Mutations in an antibody Fv against a GreA/GreB N-terminal domain-containing protein

The target is the transcription elongation factor GreA/GreB N-terminal domain-containing protein from Candidatus Daviesbacteria.

Target sequence: MDKLTQEKLKMWQGKLQKLEDEYKVIMLKRGEAIAMGDLSENAAFQMLDEDAGTYRVRIDEVKSIISKIEKGIK

Starting Fv, with each chain numbered sequentially: VH: QVQLVQSGAEVKKPGSSVKVSCKASGYTFTDDAISWVRQAPGQGLEYLGYIDPEDGTANYNEKFKGRVTITADKSTSTAYMELSSLRSEDTAVYYCARGILFGGLIIGLWVWGQGTMVTVSS VL: DVVMTQSPLSLPVTLGQPASISCRSSQSLVDQNGENLLNWFQQRPGQSPRRLIYKGSNRDSGVPDRFSGSGSGTDFTLKISRVEAEDVGVYYCMQNLEVLLTFGQGTKLEIK

All structures and binding effects described here are predicted by computation, and none has been measured.

1. Light N33H/K55L makes predicted binding much weaker than that of the starting design, our first baseline. In the baseline, light N33 hydrogen-bonds to target K71 and the backbone of target S64, while light K55 forms a salt bridge with target D60 and a hydrogen bond with target S64. Leucine cannot replace those lysine interactions, but the variant has no reliable modelled complex, and either mutation could be responsible.

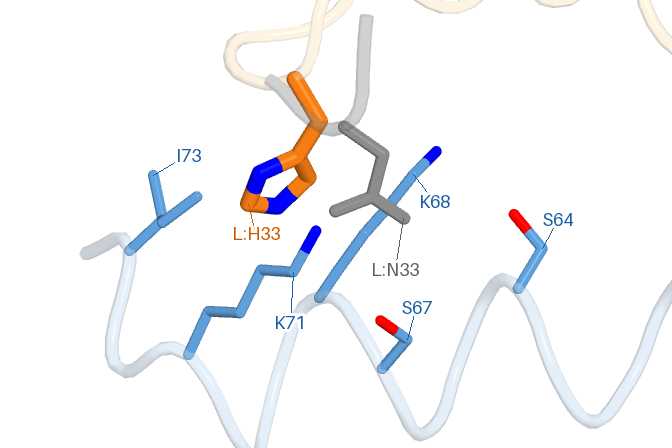
Light N33H is shown with the old side chain in gray, the new one in orange, and target S64, S67, K68, K71 and I73 in blue. Dashes in these pictures mark polar contacts in a single prediction; a bond that most other predictions lack is treated as absent in the text.

2. With heavy G104H and light D31Y, predicted binding is much weaker. Heavy G104 has no persistent partner, whereas light D31 pairs with target K68. Losing that charge pair is a plausible cause, although the variant cannot be placed with confidence and the glycine substitution may also contribute.

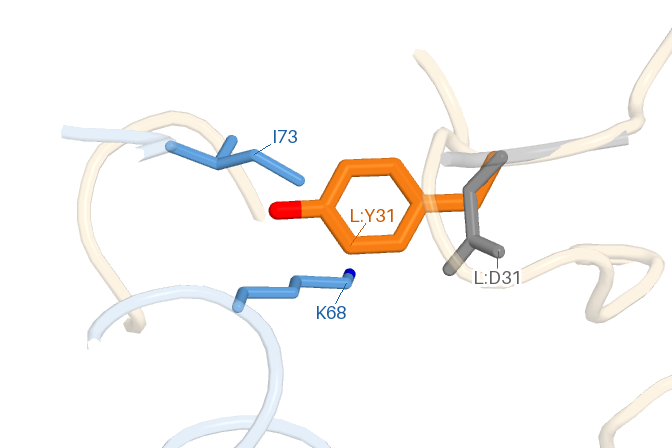
Light D31Y is shown near target K68 and I73, with the variant superimposed on the baseline pose.

3. Light S61R gives weaker predicted binding. This CDR-L2 serine lies against target G53 and hydrogen-bonds to the backbone of target T54. Such a close approach to a helix may leave little room for arginine, though the new binding geometry is uncertain.

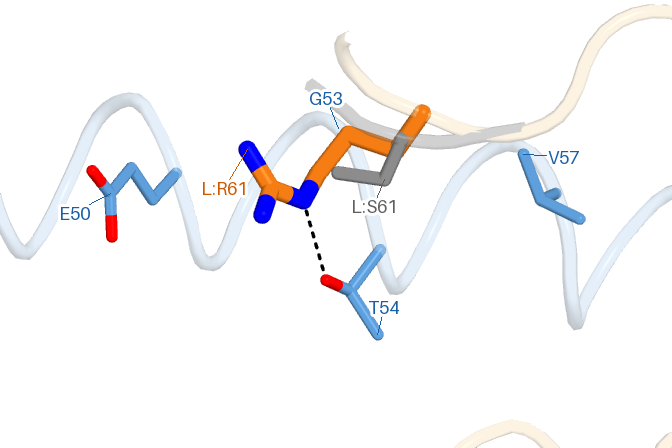
Light S61R is shown with target E50, G53, T54 and V57.

4. Heavy W110Y leaves predicted binding about the same. The CDR-H3 tryptophan rests on target R58 and E61 and hydrogen-bonds to the latter; tyrosine directs both its packing and its hydrogen bond to target R58. The exchange appears roughly even, and the baseline keeps tryptophan.

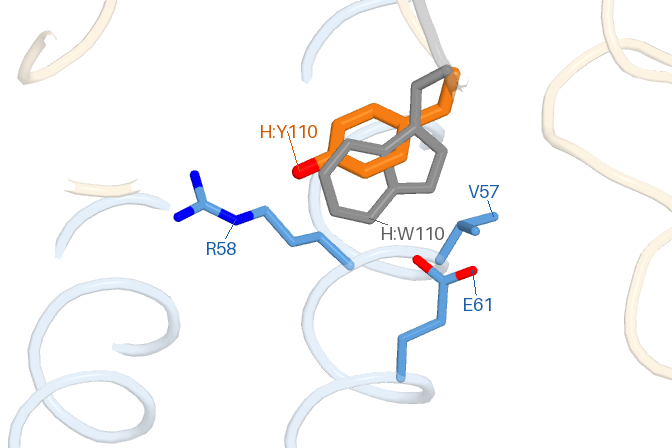
Heavy W110Y is shown with target V57, R58 and E61.

5. Combining heavy D31P/D32S with light Y54N makes predicted binding much weaker. In the baseline, heavy D31 only grazes target K15 and K18, but heavy D32 forms a salt bridge with target R58. Light Y54, a framework residue, covers target V57 and E61 and hydrogen-bonds to target D60. Removing acidic groups and an aromatic ring together could well be costly, but there is no dependable model of the new complex and the effects cannot be separated.

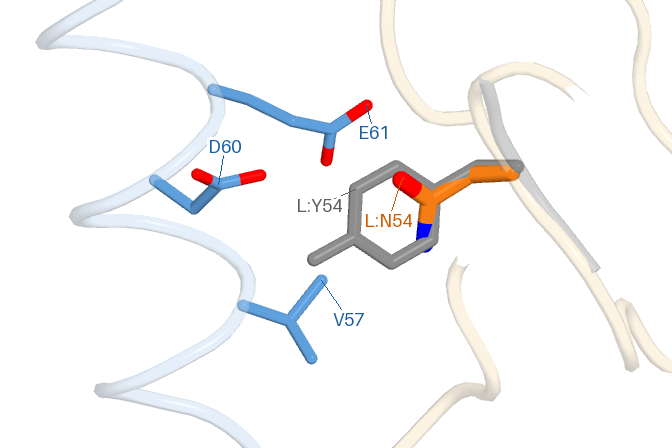
Light Y54N is shown near target V57, D60 and E61, with the variant overlaid on the baseline pose.

6. For heavy G103S with light N33S, predicted binding is much stronger, and this variant becomes the baseline. Heavy position 103 loses its backbone hydrogen bond to target K74, and the serine only brushes target K8 and K74. Light position 33 gives up its hydrogen bonds to target S64 and K71 and settles against target K68, which gains a salt bridge with light E35. The smaller residue may let CDR-L1 fit better around that lysine, though neither mutation is tested alone.

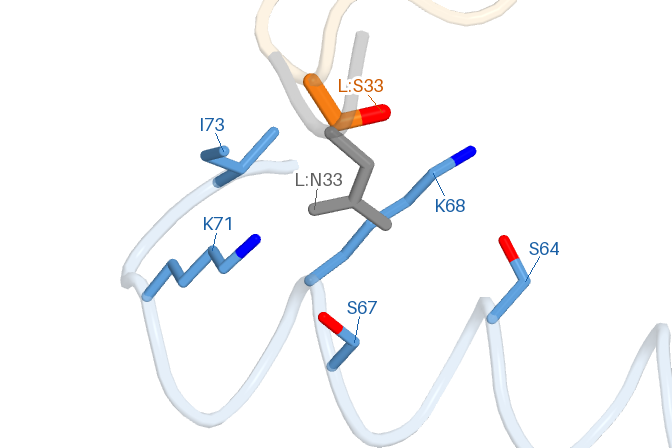
Light N33S is shown with target S64, S67, K68, K71 and I73.

7. Light Q32S/E35D/D60A has much weaker predicted binding than the new baseline. Before mutation, light Q32 lies against target I73, light E35 bonds to target S64 and K68, and light D60 is only marginally in contact with target V57. All three side chains become shorter, so lost reach is a reasonable explanation, but the variant's placement is too uncertain to confirm it.

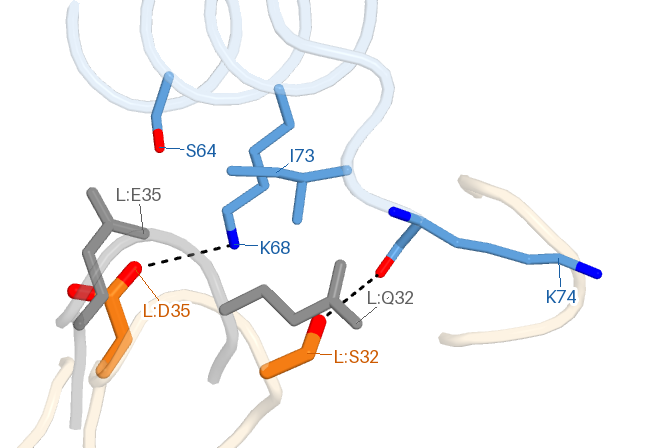
Light E35D and Q32S are shown with target S64, K68, I73 and K74.

8. After heavy F102Y, predicted binding is essentially unchanged. Either ring sits on the hydrophobic patch formed by target W12, I65 and I69. Tyrosine also reaches target K8, and light Q32 gains a hydrogen bond to the backbone of target K74, without a clear net benefit. The ring seems to be the useful feature, and phenylalanine stays.

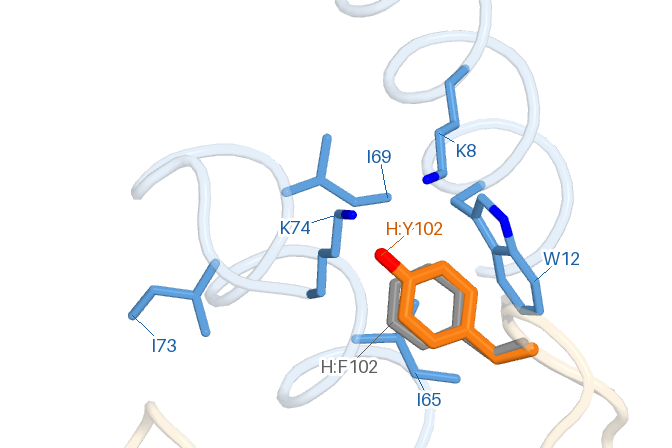
Heavy F102Y is shown with target K8, W12, I65, I69, I73 and K74.

9. Light E35D/Y54L results in much weaker predicted binding. Light D35 keeps the salt bridge to target K68 but loses the hydrogen bond to target S64. Light L54 merely skims target E61, giving up the tyrosine's packing and its hydrogen bond to target D60. The changes spread: light K55 loses its salt bridge to target D60, heavy W110 loses its hydrogen bond to target E61, and light S33 replaces light Q32 against target I73. This suggests that one or both original residues help hold their neighbours in position.

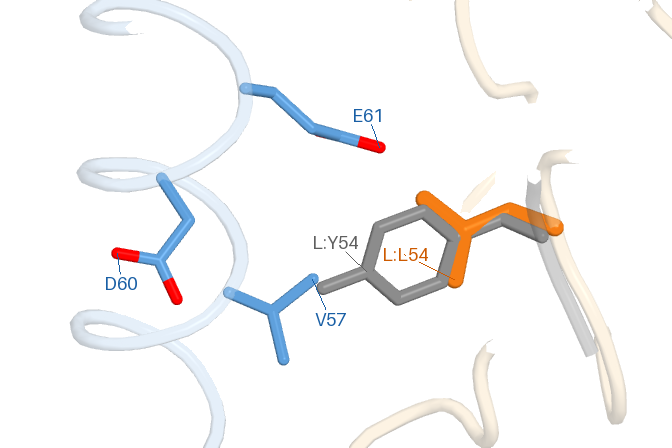
Light Y54L is shown with target V57, D60 and E61.

10. When heavy T30K/F102Y is joined by light Q32S, predicted binding becomes much weaker. Heavy position 30 makes no lasting contact either way, and heavy Y102 stays on the hydrophobic patch, but light S32 retains little of the glutamine's contact with target I73. Since heavy F102Y alone is neutral, suspicion falls on that lost packing, although an added lysine could also be unfavorable near this lysine-rich surface.

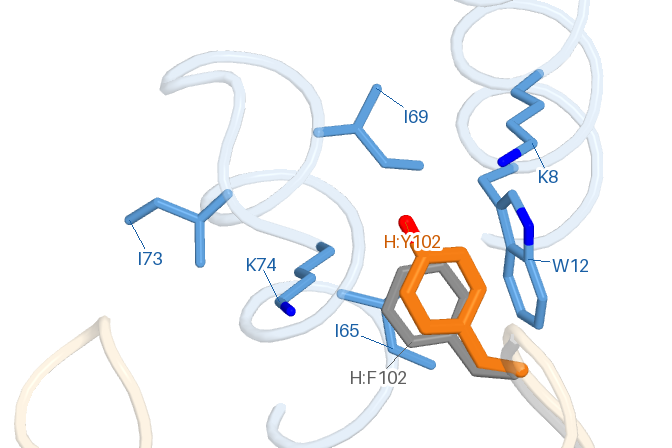
Heavy F102Y is shown among target K8, W12, I65, I69, I73 and K74.

11. Heavy S103E/G104D/W110F makes predicted binding stronger, and all three mutations enter the baseline. Where serine made only glancing contact, heavy E103 forms a salt bridge with target K8. Heavy D104, like the glycine, has no steady partner. Heavy F110 stays against target R58 but loses the tryptophan's contacts with target E61, while light Q32 gains a hydrogen bond to the backbone of target K74. Better charge complementarity is an attractive explanation, though no single mutation can take the credit.

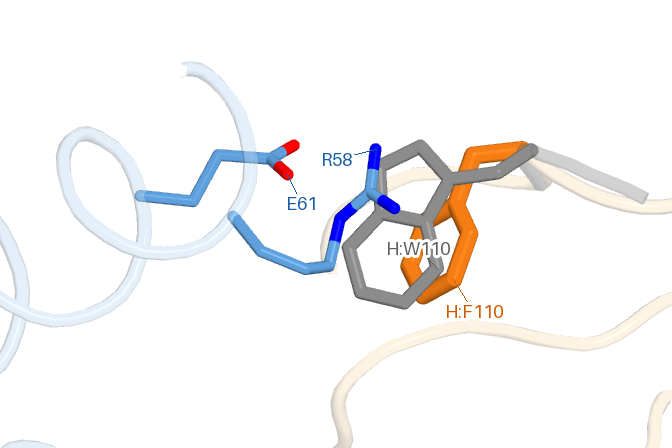
Heavy W110F is shown with target R58 and E61.

12. With light Y54D/K55I, predicted binding is much weaker. Both original residues bond to target D60, with the tyrosine also covering target V57 and E61 and the lysine reaching target S64. No trustworthy complex emerges for the variant. Removing a positive charge and adding a negative one beside target D60 and E61 would be expected to cause repulsion, on top of the loss of the ring.

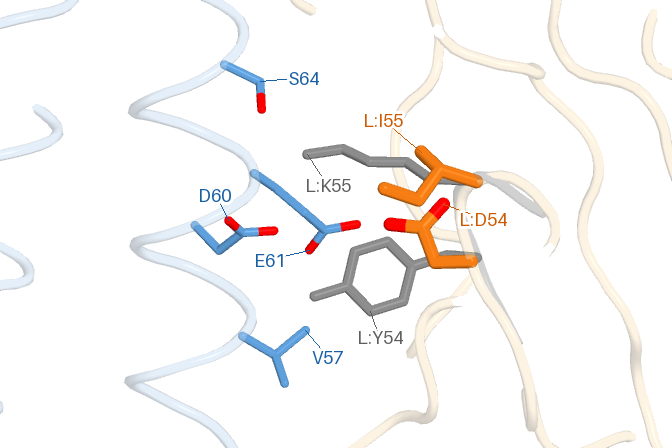
Light Y54D/K55I is shown near target V57, D60, E61 and S64, with the variant superimposed on the baseline pose.

13. Heavy L101F leads to weaker predicted binding. Leucine and phenylalanine alike make only slight contact with target W12, so the contacts do not explain the difference.

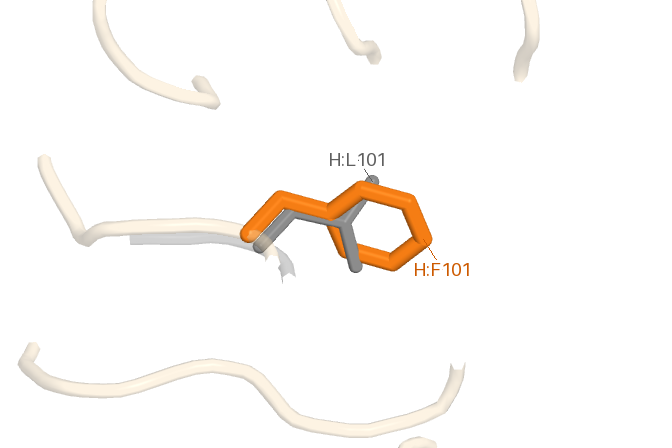
Heavy L101F is shown with no target residue close enough to draw.

14. For heavy L101G, predicted binding is much weaker. The leucine has only its faint contact with target W12 to lose, yet the variant can no longer be positioned reliably on the target. Since both a larger ring and the removal of the side chain are unfavorable, leucine may support the shape of CDR-H3 between heavy I100 and F102, which do pack against the target.

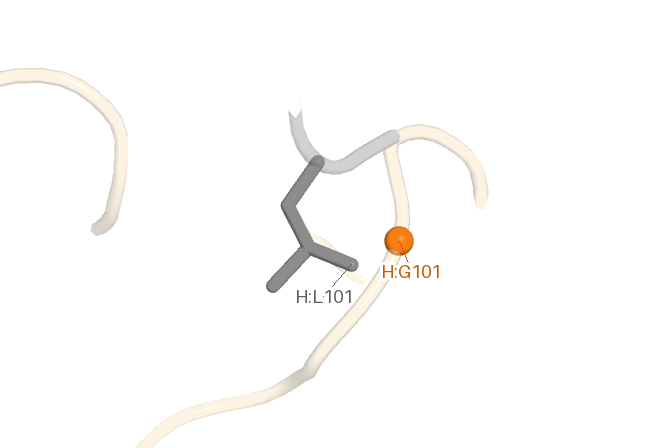
Heavy L101G is shown without target residues, as none lies near enough.

15. Light D60V yields stronger predicted binding and is carried forward. The CDR-L2 aspartate hardly reaches target V57 and R58, whereas valine packs against target V57. Elsewhere, heavy D32 regains the salt bridge to target R58 seen in the starting design, and light S61 loses its hydrogen bond to the backbone of target T54. The gain belongs to this single mutation, probably because a nonpolar side chain suits the target valine better than a carboxylate does.

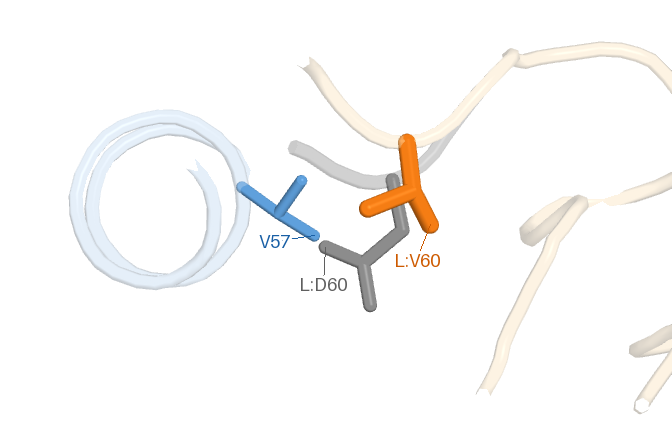
Light D60V is shown with target V57, with the previous binder overlaid on the new pose.

The best design is variant 15, whose predicted binding is much stronger than that of the start and whose interface is modelled with confidence. Relative to the start, it carries heavy G103E/G104D/W110F and light N33S/D60V.

Final Fv: VH: QVQLVQSGAEVKKPGSSVKVSCKASGYTFTDDAISWVRQAPGQGLEYLGYIDPEDGTANYNEKFKGRVTITADKSTSTAYMELSSLRSEDTAVYYCARGILFEDLIIGLFVWGQGTMVTVSS VL: DVVMTQSPLSLPVTLGQPASISCRSSQSLVDQSGENLLNWFQQRPGQSPRRLIYKGSNRVSGVPDRFSGSGSGTDFTLKISRVEAEDVGVYYCMQNLEVLLTFGQGTKLEIK

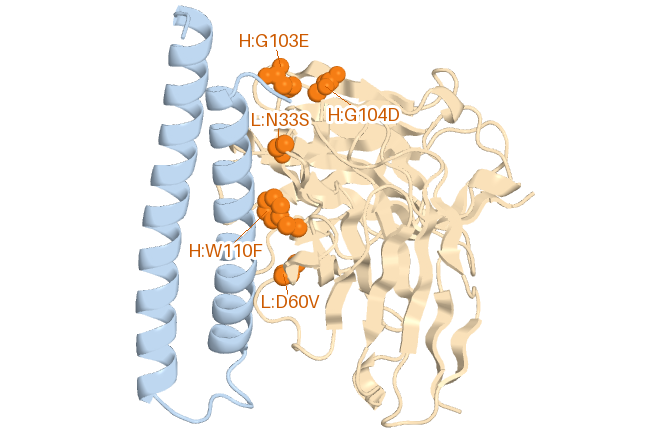
The whole final complex is shown with the target in pale blue, the binder in pale orange, and side chains that differ from the start as orange spheres.

The predictions favor a binder that covers the nonpolar faces of the target helices and matches the surrounding charges locally. Heavy F102 covers target W12, I65 and I69, supported by heavy I100 and I107, and tyrosine serves about equally there. Heavy position 110 accommodates different aromatic rings against target R58. In the light chain, the models favor valine at position 60 against target V57, and serine over arginine at position 61 beside target G53.

Acidic side chains suit the target's basic residues: heavy E103, D31 and D32 pair with target K8, K18 and R58 respectively, and light D31 pairs with target K68. Target D60 and E61 instead meet the basic light K55 and R51, together with the ring and hydroxyl of light Y54. In CDR-L1, the preferred combination is a small serine at light position 33 with the longer Q32 and E35 retained. These preferences rest on modelled contacts and combined mutations, so their individual weights are uncertain.

The predictions argue against replacing light Y54 with a nonaromatic residue, making light K55 hydrophobic, shortening light Q32 or E35, or removing acids that have a salt-bridge partner. They also favor keeping heavy L101, where both substitutions weaken predicted binding despite its minimal contact with the target.